# Exploring substitutions in a nanobody against MsrA

The target is peptide methionine sulfoxide reductase MsrA from Methanococcus maripaludis.

Target sequence: MTNTETAVFGMGCFWSAEELFRKINGVISTEVGFMGGNIKNPTYGQVCRGRSGHIEVVNIIYNPKILKYDDLLELFWNNHDPTTPNRQGWDVGEQYSSHIFYFTEEQKLLAEKSFEKIQKNSELKIVTAIRKASDFFPAEEYHQKYFMKKNNCILNF

Starting nanobody, numbered sequentially along the chain: DVQLVESGGGLVHPGGSLRLSCAASGRTSDIKAMGWFRQAPGKDREFVAAISLSARITYYADSVQGRFTISRDNDKNSVYLQMNSLKPEDTAVYYCAAARSLNLGNIERYARYWGRGTQVTVSS

Predicted complex (target, then binder):
């Protein structure tokens, strides 16, 4: 069995985040969903309307012999705007906040070092939250199709 | 400035292979990623593959995943695209590009430097 590691990021609309990471060599699988709130098994609607405290996240399972957590952090920082509280571009709401959810102390230390590096090179305040990972709740994939989650979330703005 | 020079294009039959090379010269210190785009006649330019400065991050378009391999020479400012199992739909001018950012969702916008391109033709 191949050893695997997990990374979880919130960086705006999770379909866009998944599209990015699923194409990276060394990523074994991706799944979109929710993390960080207090509602168990939240629906997309509950999260989109701000009832849950949950963040839209991409859950990334990767091969650590090919990719390092630092590589995933580099992709995270370079593929969204980490300076906009409670939004990402036109997607407004806490669920679109910039987040790093760490599983291990090593991941926490690496995330904090990367934050310091990015902040040093940014004229704007980096607002990314670095939090311990909690339960991951997969999004309902067929509901996303029927409701066109990107359009619904865009329309809430 | 940075100059990018592609080589290795040519004519090949379906199922064949080609290896493209891209040599970067000049002021390369701000480059974070290099990669390949292609443009077929009458179509928009499209992303093919990218590789980070460390060579640990490689990223492929769905249409080439599993058939193309991007690599870089750690001792040189050169990037390679090994193209296997070539299909007629791979026919295009292939452009080397270099970016100041590993922003893969917008890689064309961040690609500051471009080569002149090399023709790849896949035909029986």
């Amino acid at each position: 069995m191949t050893n695997t590691e997990t990374a979880v990021f919130g960086m705006g609309c999770f379909w866009s985040a998944e599209e990015l990471f699923r194409k990276i060599n060394g990523v074994i699988s991706t799944e979109v969903g929710f993390m960080g709130g207090n509602i168990k098994n939240p629906t997309y609607g509950q999260v989109c309307r701000g009832r849950s405290g949950h963040i839209e996240v991409v859950n990334i399972i990767y091969n650590p012999k090919i990719l390092k957590y630092d590589d995933l952090l580099e992709l995270f920082w370079n593929n969204h705007d980490p300076t906009t509280p409670n939004r990402q571009g036109w997607d407004v709401g806490e669920q679109y906040s910039s987040h790093i959810f760490y599983f291990t102390e090593e991941q926490k230390l690496l995330a904090e070092k990367s934050f310091e590096k990015i902040q040093k090179n940014s004229e704007l305040k980096i607002v990314t939250a670095i939090r311990k990972a909690s339960d991951f709740f997969p999004a309902e994939e067929y509901h996303q199709k029927y409701f066109m989650k990107k359009n619904n979330c865009i329309l809430n703005f | 400035d940075v100059q990018l020079v592609e080589s290795g294009g040519g004519l090949v039959h379906p199922g064949g292979s080609l290896r493209l090379s891209c040599a970067a010269s000049g002021r390369t210190s701000d480059i974070k990623a290099m990669g390949w785009f292609r443009q077929a006649p009458g179509k928009d330019r499209e992303f093919v593959a990218a590789i980070s400065l460390s060579a640990r991050i490689t990223y492929y378009a769905d249409s080439v995943q599993g058939r193309f391999t991007i690599s870089r020479d750690n001792d040189k400012n050169s990037v390679y695209l090994q193209m296997n199992s070539l299909k007629p739909e791979d026919t295009a001018v292939y452009y080397c590009a270099a970016a100041r950012s590993l922003n893969l969702g917008n890689i064309e916008r961040y690609a500051r430097y471009w080569g002149r391109g090399t023709q790849v033709t896949v035909s029986s």

All structures and binding effects here are computed predictions, not laboratory measurements.

## Candidate 1: L to Y at position 104

The nanobody's L104, in CDR3, packs against target L20 and L75, and its backbone hydrogen-bonds to target N79. The predicted effect of tyrosine on target engagement is a large drop from the starting baseline. No reliable pose emerges, perhaps because the bulky, polar-tipped ring fits poorly between two leucines.

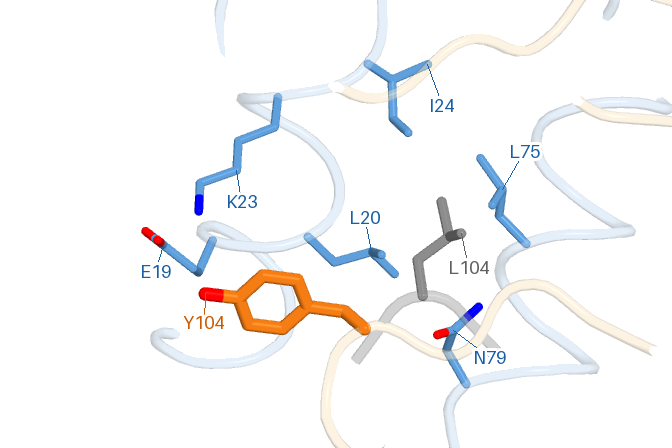
L to Y at position 104, overlaid on the earlier pose near target L20, L75 and N79, with the old side chain gray, the new one orange and target residues blue. Each close-up shows one of several predicted models, with close polar atoms joined by dashes; a bond that most other predictions lack is treated as absent in the text.

## Candidate 2: T to Y at position 58

T58, in CDR2, makes a backbone-to-backbone hydrogen bond with target N25. With tyrosine here, the predicted interaction is less favored than the baseline's. Y58 hydrogen-bonds to N25 and rests against it, but the backbone pairing goes, as does the packing of nanobody N103 on target N78 and N79. Those losses may outweigh the gains.

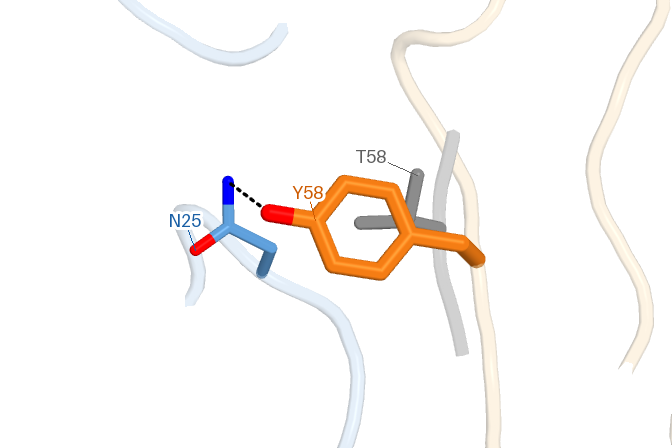
T to Y at position 58, beside target N25.

## Candidate 3: Y to T at position 59

Y59, in CDR2, lies against target L20, K23 and I24. Following the substitution, the target is predicted to be bound better, making this the new baseline. T59 touches I24 and hydrogen-bonds to the backbone of K23. That bond plausibly repays the lost ring contacts and the lost packing of nanobody N103 on target N78.

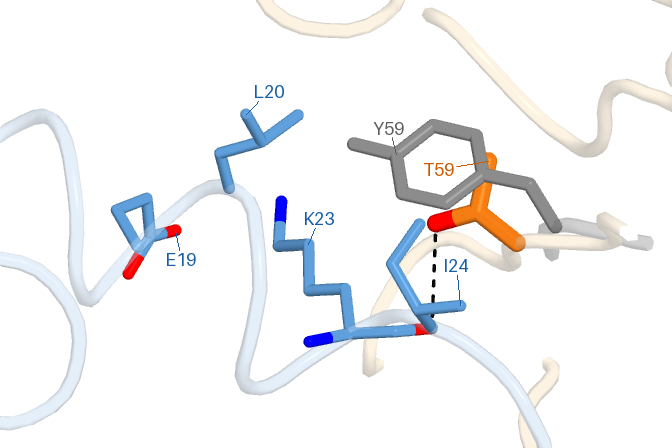
Y to T at position 59, near target L20, K23 and I24.

## Candidate 4: L to Y at position 104

This substitution now comes alongside T59, in a baseline where L104 contacts target L75 and bonds to N79 through its backbone. With tyrosine, the nanobody is expected to bind far less avidly. Again there is no dependable pose, so shrinking residue 59 apparently does not make room for the ring.

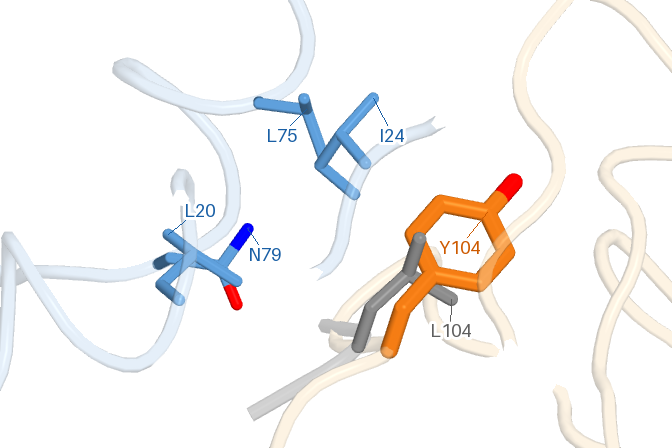
L to Y at position 104, near target L20, I24, L75 and N79.

## Candidate 5: I to F at position 57, T to I at 58, G to N at 105

I57 packs against target I24, D71 and L75, while the backbones of T58 and G105 bond to target N25 and N79, respectively. The predicted effect on engagement is a steep fall from the baseline. The complex has no trustworthy pose. Both loops change at once, so no single substitution can be blamed.

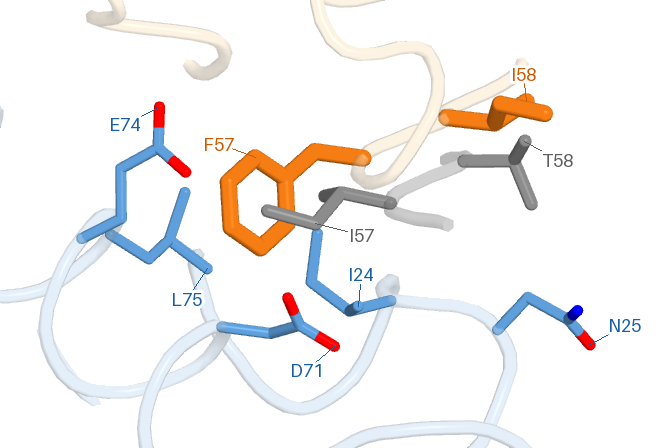
I to F at position 57 and T to I at 58, near target I24, N25, D71 and L75.

## Candidate 6: G to L at position 105

G105 offers only its backbone hydrogen bond to target N79. With leucine, the predicted interaction is more favored, and this candidate becomes the baseline. L105 keeps the bond and adds packing against target S16 and L20, probably covering surface that glycine leaves bare. Nanobody L104 also regains target L20, and nanobody D62 no longer sits close to the similarly charged target E19.

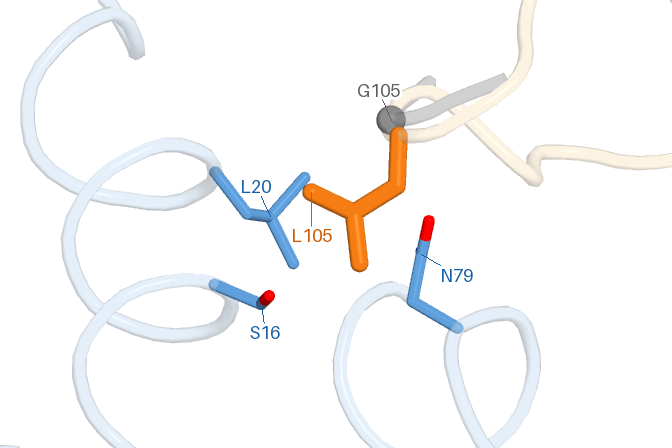
G to L at position 105, beside target S16, L20 and N79.

## Candidate 7: S to W at position 54

S54, in CDR2, only grazes target D71. Following the substitution, the target is predicted to be bound much worse than by the baseline. No convincing pose forms; a large indole may crowd this acidic edge of the site.

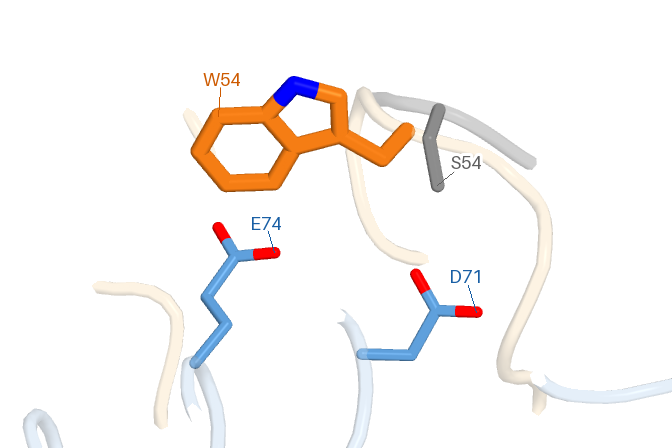
S to W at position 54, overlaid on the earlier pose near target D71 and E74.

## Candidate 8: L to A at position 104

L104 sits against target L20 and L75, with its backbone bonded to N79. With alanine, the nanobody is expected to bind far less avidly, and it has no reliable pose. A methyl group probably cannot reach both target leucines. Together with the tyrosine results, this suggests a need for a closely fitting hydrophobic side chain.

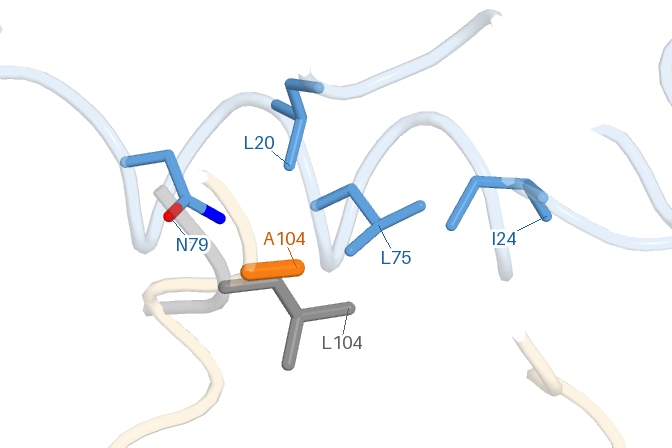
L to A at position 104, near target L20, L75 and N79.

## Candidate 9: S to A at position 54, I to L at 57, T to I at 59

S54 brushes target D71, I57 contacts target I24, D71 and L75, and T59 bonds to the target's K23 backbone. Predicted engagement is sharply reduced relative to the baseline.

A54 has no stable contact, L57 loses I24, and I59 packs against K23 and I24 without the hydrogen bond. Nanobody R56 also loses its packing on target K68 and D71 and its salt bridge to D71. CDR2 seems to loosen broadly, though the substitutions' separate effects are unknown.

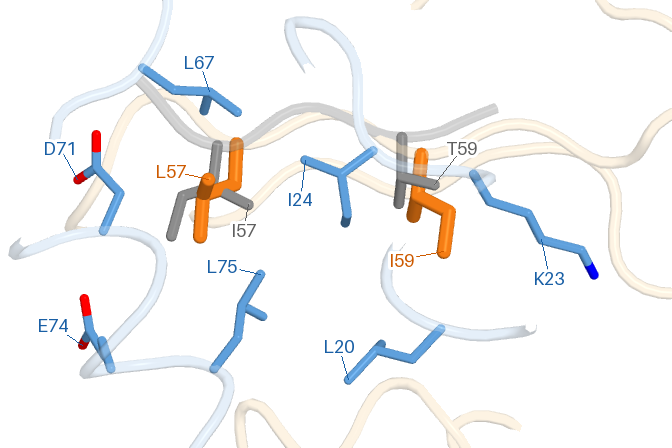
I to L at position 57 and T to I at 59, near target K23, I24, D71 and L75.

## Candidate 10: L to Y at position 102, N to A at 103, L to S at 105

L102 packs against target E74, L75 and N78, and L105 against target S16 and L20; both backbones bond to N79. N103 hydrogen-bonds to the target's N78 backbone. For this variant, the predicted interaction is strongly disfavored, with no dependable pose. Added bulk at 102 or the trimming of its neighbors could be responsible.

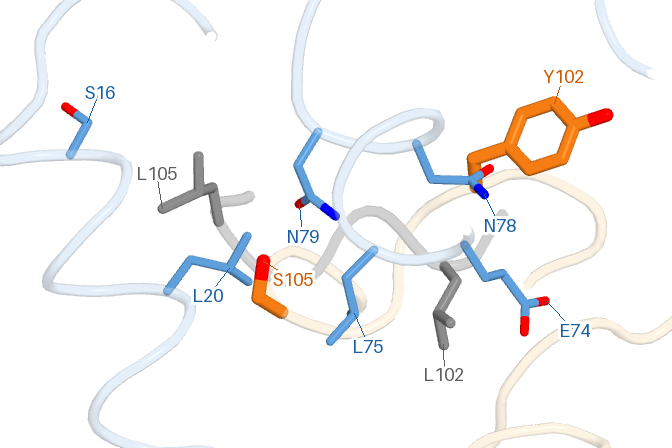
L to Y at position 102 and L to S at 105, overlaid on the earlier pose near target S16, L20, E74, L75 and N78.

## Candidate 11: S to L at position 101, N to H at 103, L to I at 104

S101 skims target N78, N103 bonds to that residue's backbone, and L104 contacts target L20, L75 and N79. Following these substitutions, the target is predicted to be bound far worse, and the pose is uncertain. Isoleucine branches closer to the backbone than leucine, which might spoil the fit, but the other changes could matter as much.

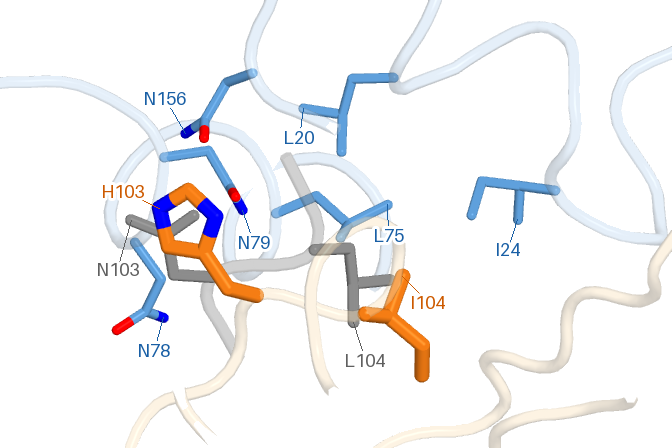
L to I at position 104 and N to H at 103, near target L20, L75, N78 and N79.

## Candidate 12: L to W at position 53

L53, in CDR2, has no lasting contact with the target. With tryptophan, the nanobody is expected to bind about as well as the baseline, which stays in place. W53 makes no stable contact either, so its extra bulk likely lies outside the interface.

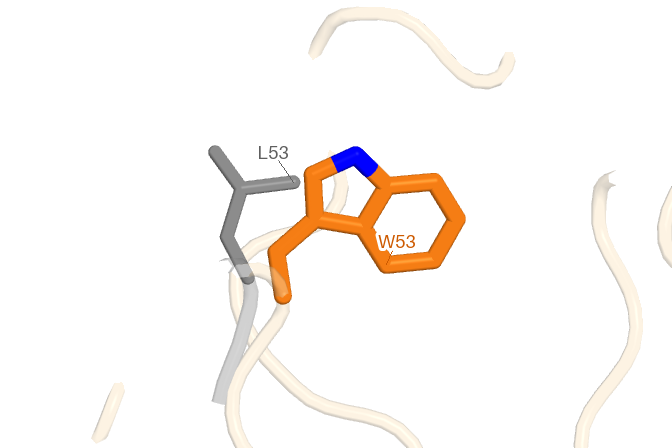
L to W at position 53, with no target residue close enough to draw.

## Candidate 13: I to T at position 31, R to D at 100, L to M at 105

I31 in CDR1 and R100 in CDR3 have no persistent target contacts, while L105 touches target S16 and L20 and bonds to N79. Predicted engagement improves, and all three substitutions enter the baseline.

T31 and D100 make no stable contacts. M105 keeps leucine's interactions and also packs against N79, and nanobody N103 regains packing on target N78, although nanobody D62 is again near target E19. Flexible methionine may fit more snugly, but indirect effects from the other two substitutions cannot be excluded.

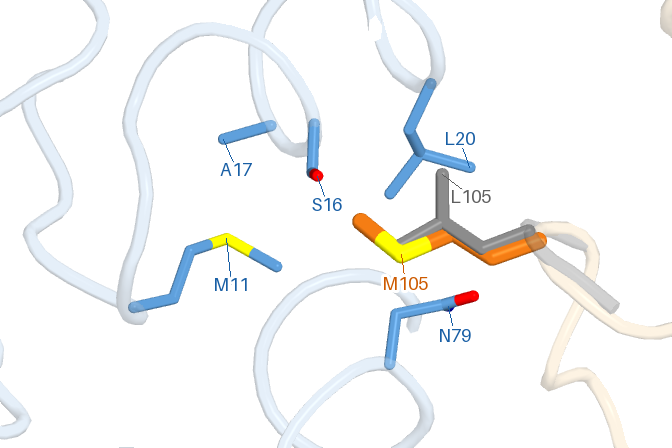
L to M at position 105, near target M11, S16, A17, L20 and N79.

## Candidate 14: L to V at position 102

L102 now rests against target E74 and N78, with a backbone bond to N79. With valine, the predicted interaction is less favored than the baseline's. V102 keeps those contacts and adds target L75, while nanobody D62 moves clear of target E19. The contacts do not explain the decline.

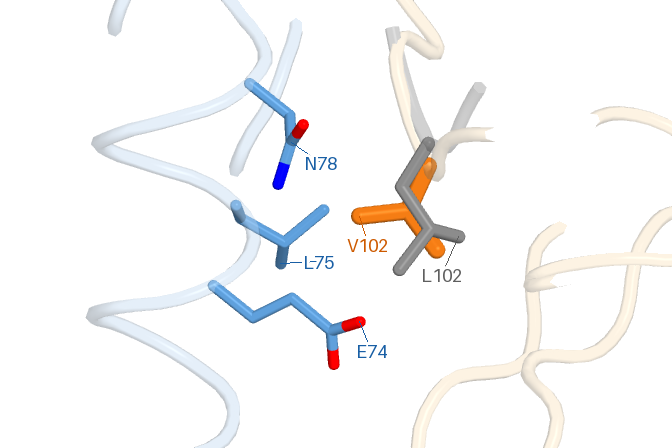
L to V at position 102, beside target E74, L75 and N78.

## Candidate 15: S to D at position 101

S101 makes only glancing contact with target N78. Following the substitution, the target is predicted to be bound worse than by the baseline. D101 stays just as peripheral, but nanobody N103 loses its packing on N78. A second negative charge beside the nanobody's D100 may unsettle the loop.

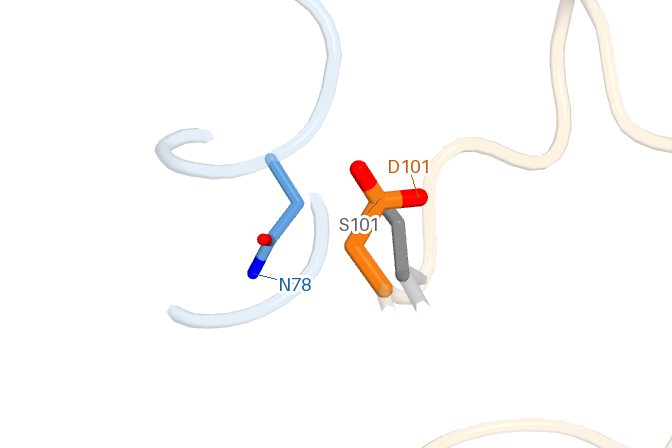
S to D at position 101, beside target N78.

## Candidate 16: T to S at position 58, T to S at 59, L to F at 102

T58 and T59 bond to the backbones of target N25 and K23, respectively, and L102 contacts target E74, N78 and N79. With these substitutions, the nanobody is expected to bind far less avidly.

S58 keeps its bond, but S59 merely brushes K23 and I24. F102 retains the N79 bond while trading E74 and N78 for L75. Nanobody R56 swaps its salt bridge with target D71 for a backbone hydrogen bond, nanobody Y60 gains a backbone pairing with K23, and nanobody N103 loses packing on N78. The rearrangement apparently costs more than it returns, with no single cause isolated.

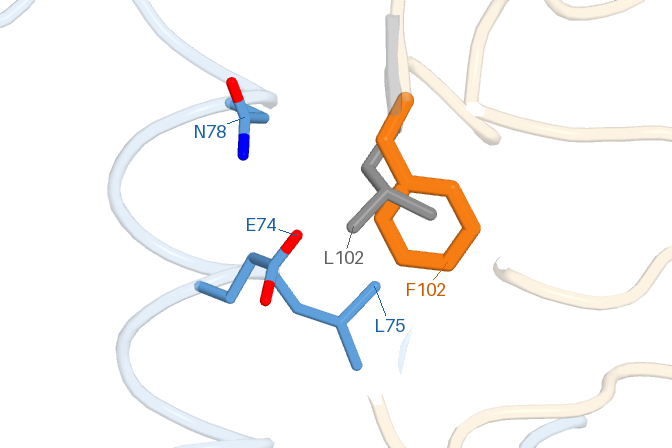
L to F at position 102, near target E74, L75 and N78.

## What this target wants from a binder

The best design is candidate 13, which carries T31, T59, D100 and M105. It has a confidently modeled interface and is predicted to bind far better than the starting nanobody.

Final sequence: DVQLVESGGGLVHPGGSLRLSCAASGRTSDTKAMGWFRQAPGKDREFVAAISLSARITTYADSVQGRFTISRDNDKNSVYLQMNSLKPEDTAVYYCAAADSLNLMNIERYARYWGRGTQVTVSS

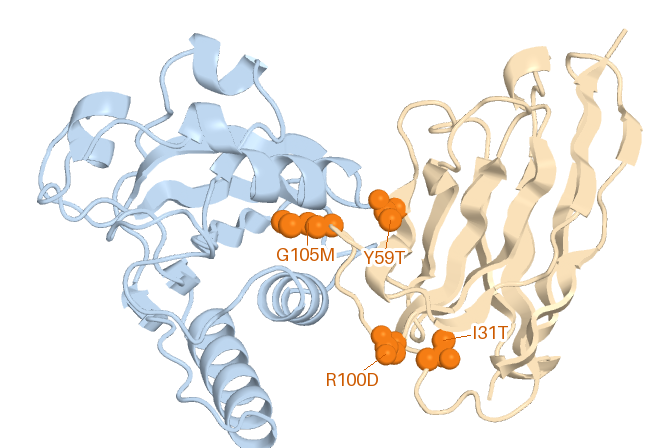
The final complex, with the target pale blue, the nanobody pale orange and side chains that differ from the start as orange spheres.

The predictions favor hydrophobic side chains that fit the target's helical surface around L20 and L75. In CDR3, that means leucine at 102 and 104, and methionine or leucine at 105, all with backbone hydrogen bonds to target N79. Between them, N103 supplies a polar link to the backbone of target N78.

In CDR2, the favored arrangement has R56 pairing with target D71, I57 covering target I24 and L75, T58 bonding to the N25 backbone, and a small, polar threonine at 59 bonding to the K23 backbone. Framework D62 adds a salt bridge to target R22.

The predictions argue against tyrosine or alanine at 104, tryptophan at 54, tyrosine at 58, valine at 102 and aspartate at 101. Bulk is tolerated at 53, away from the target, but brings no predicted gain.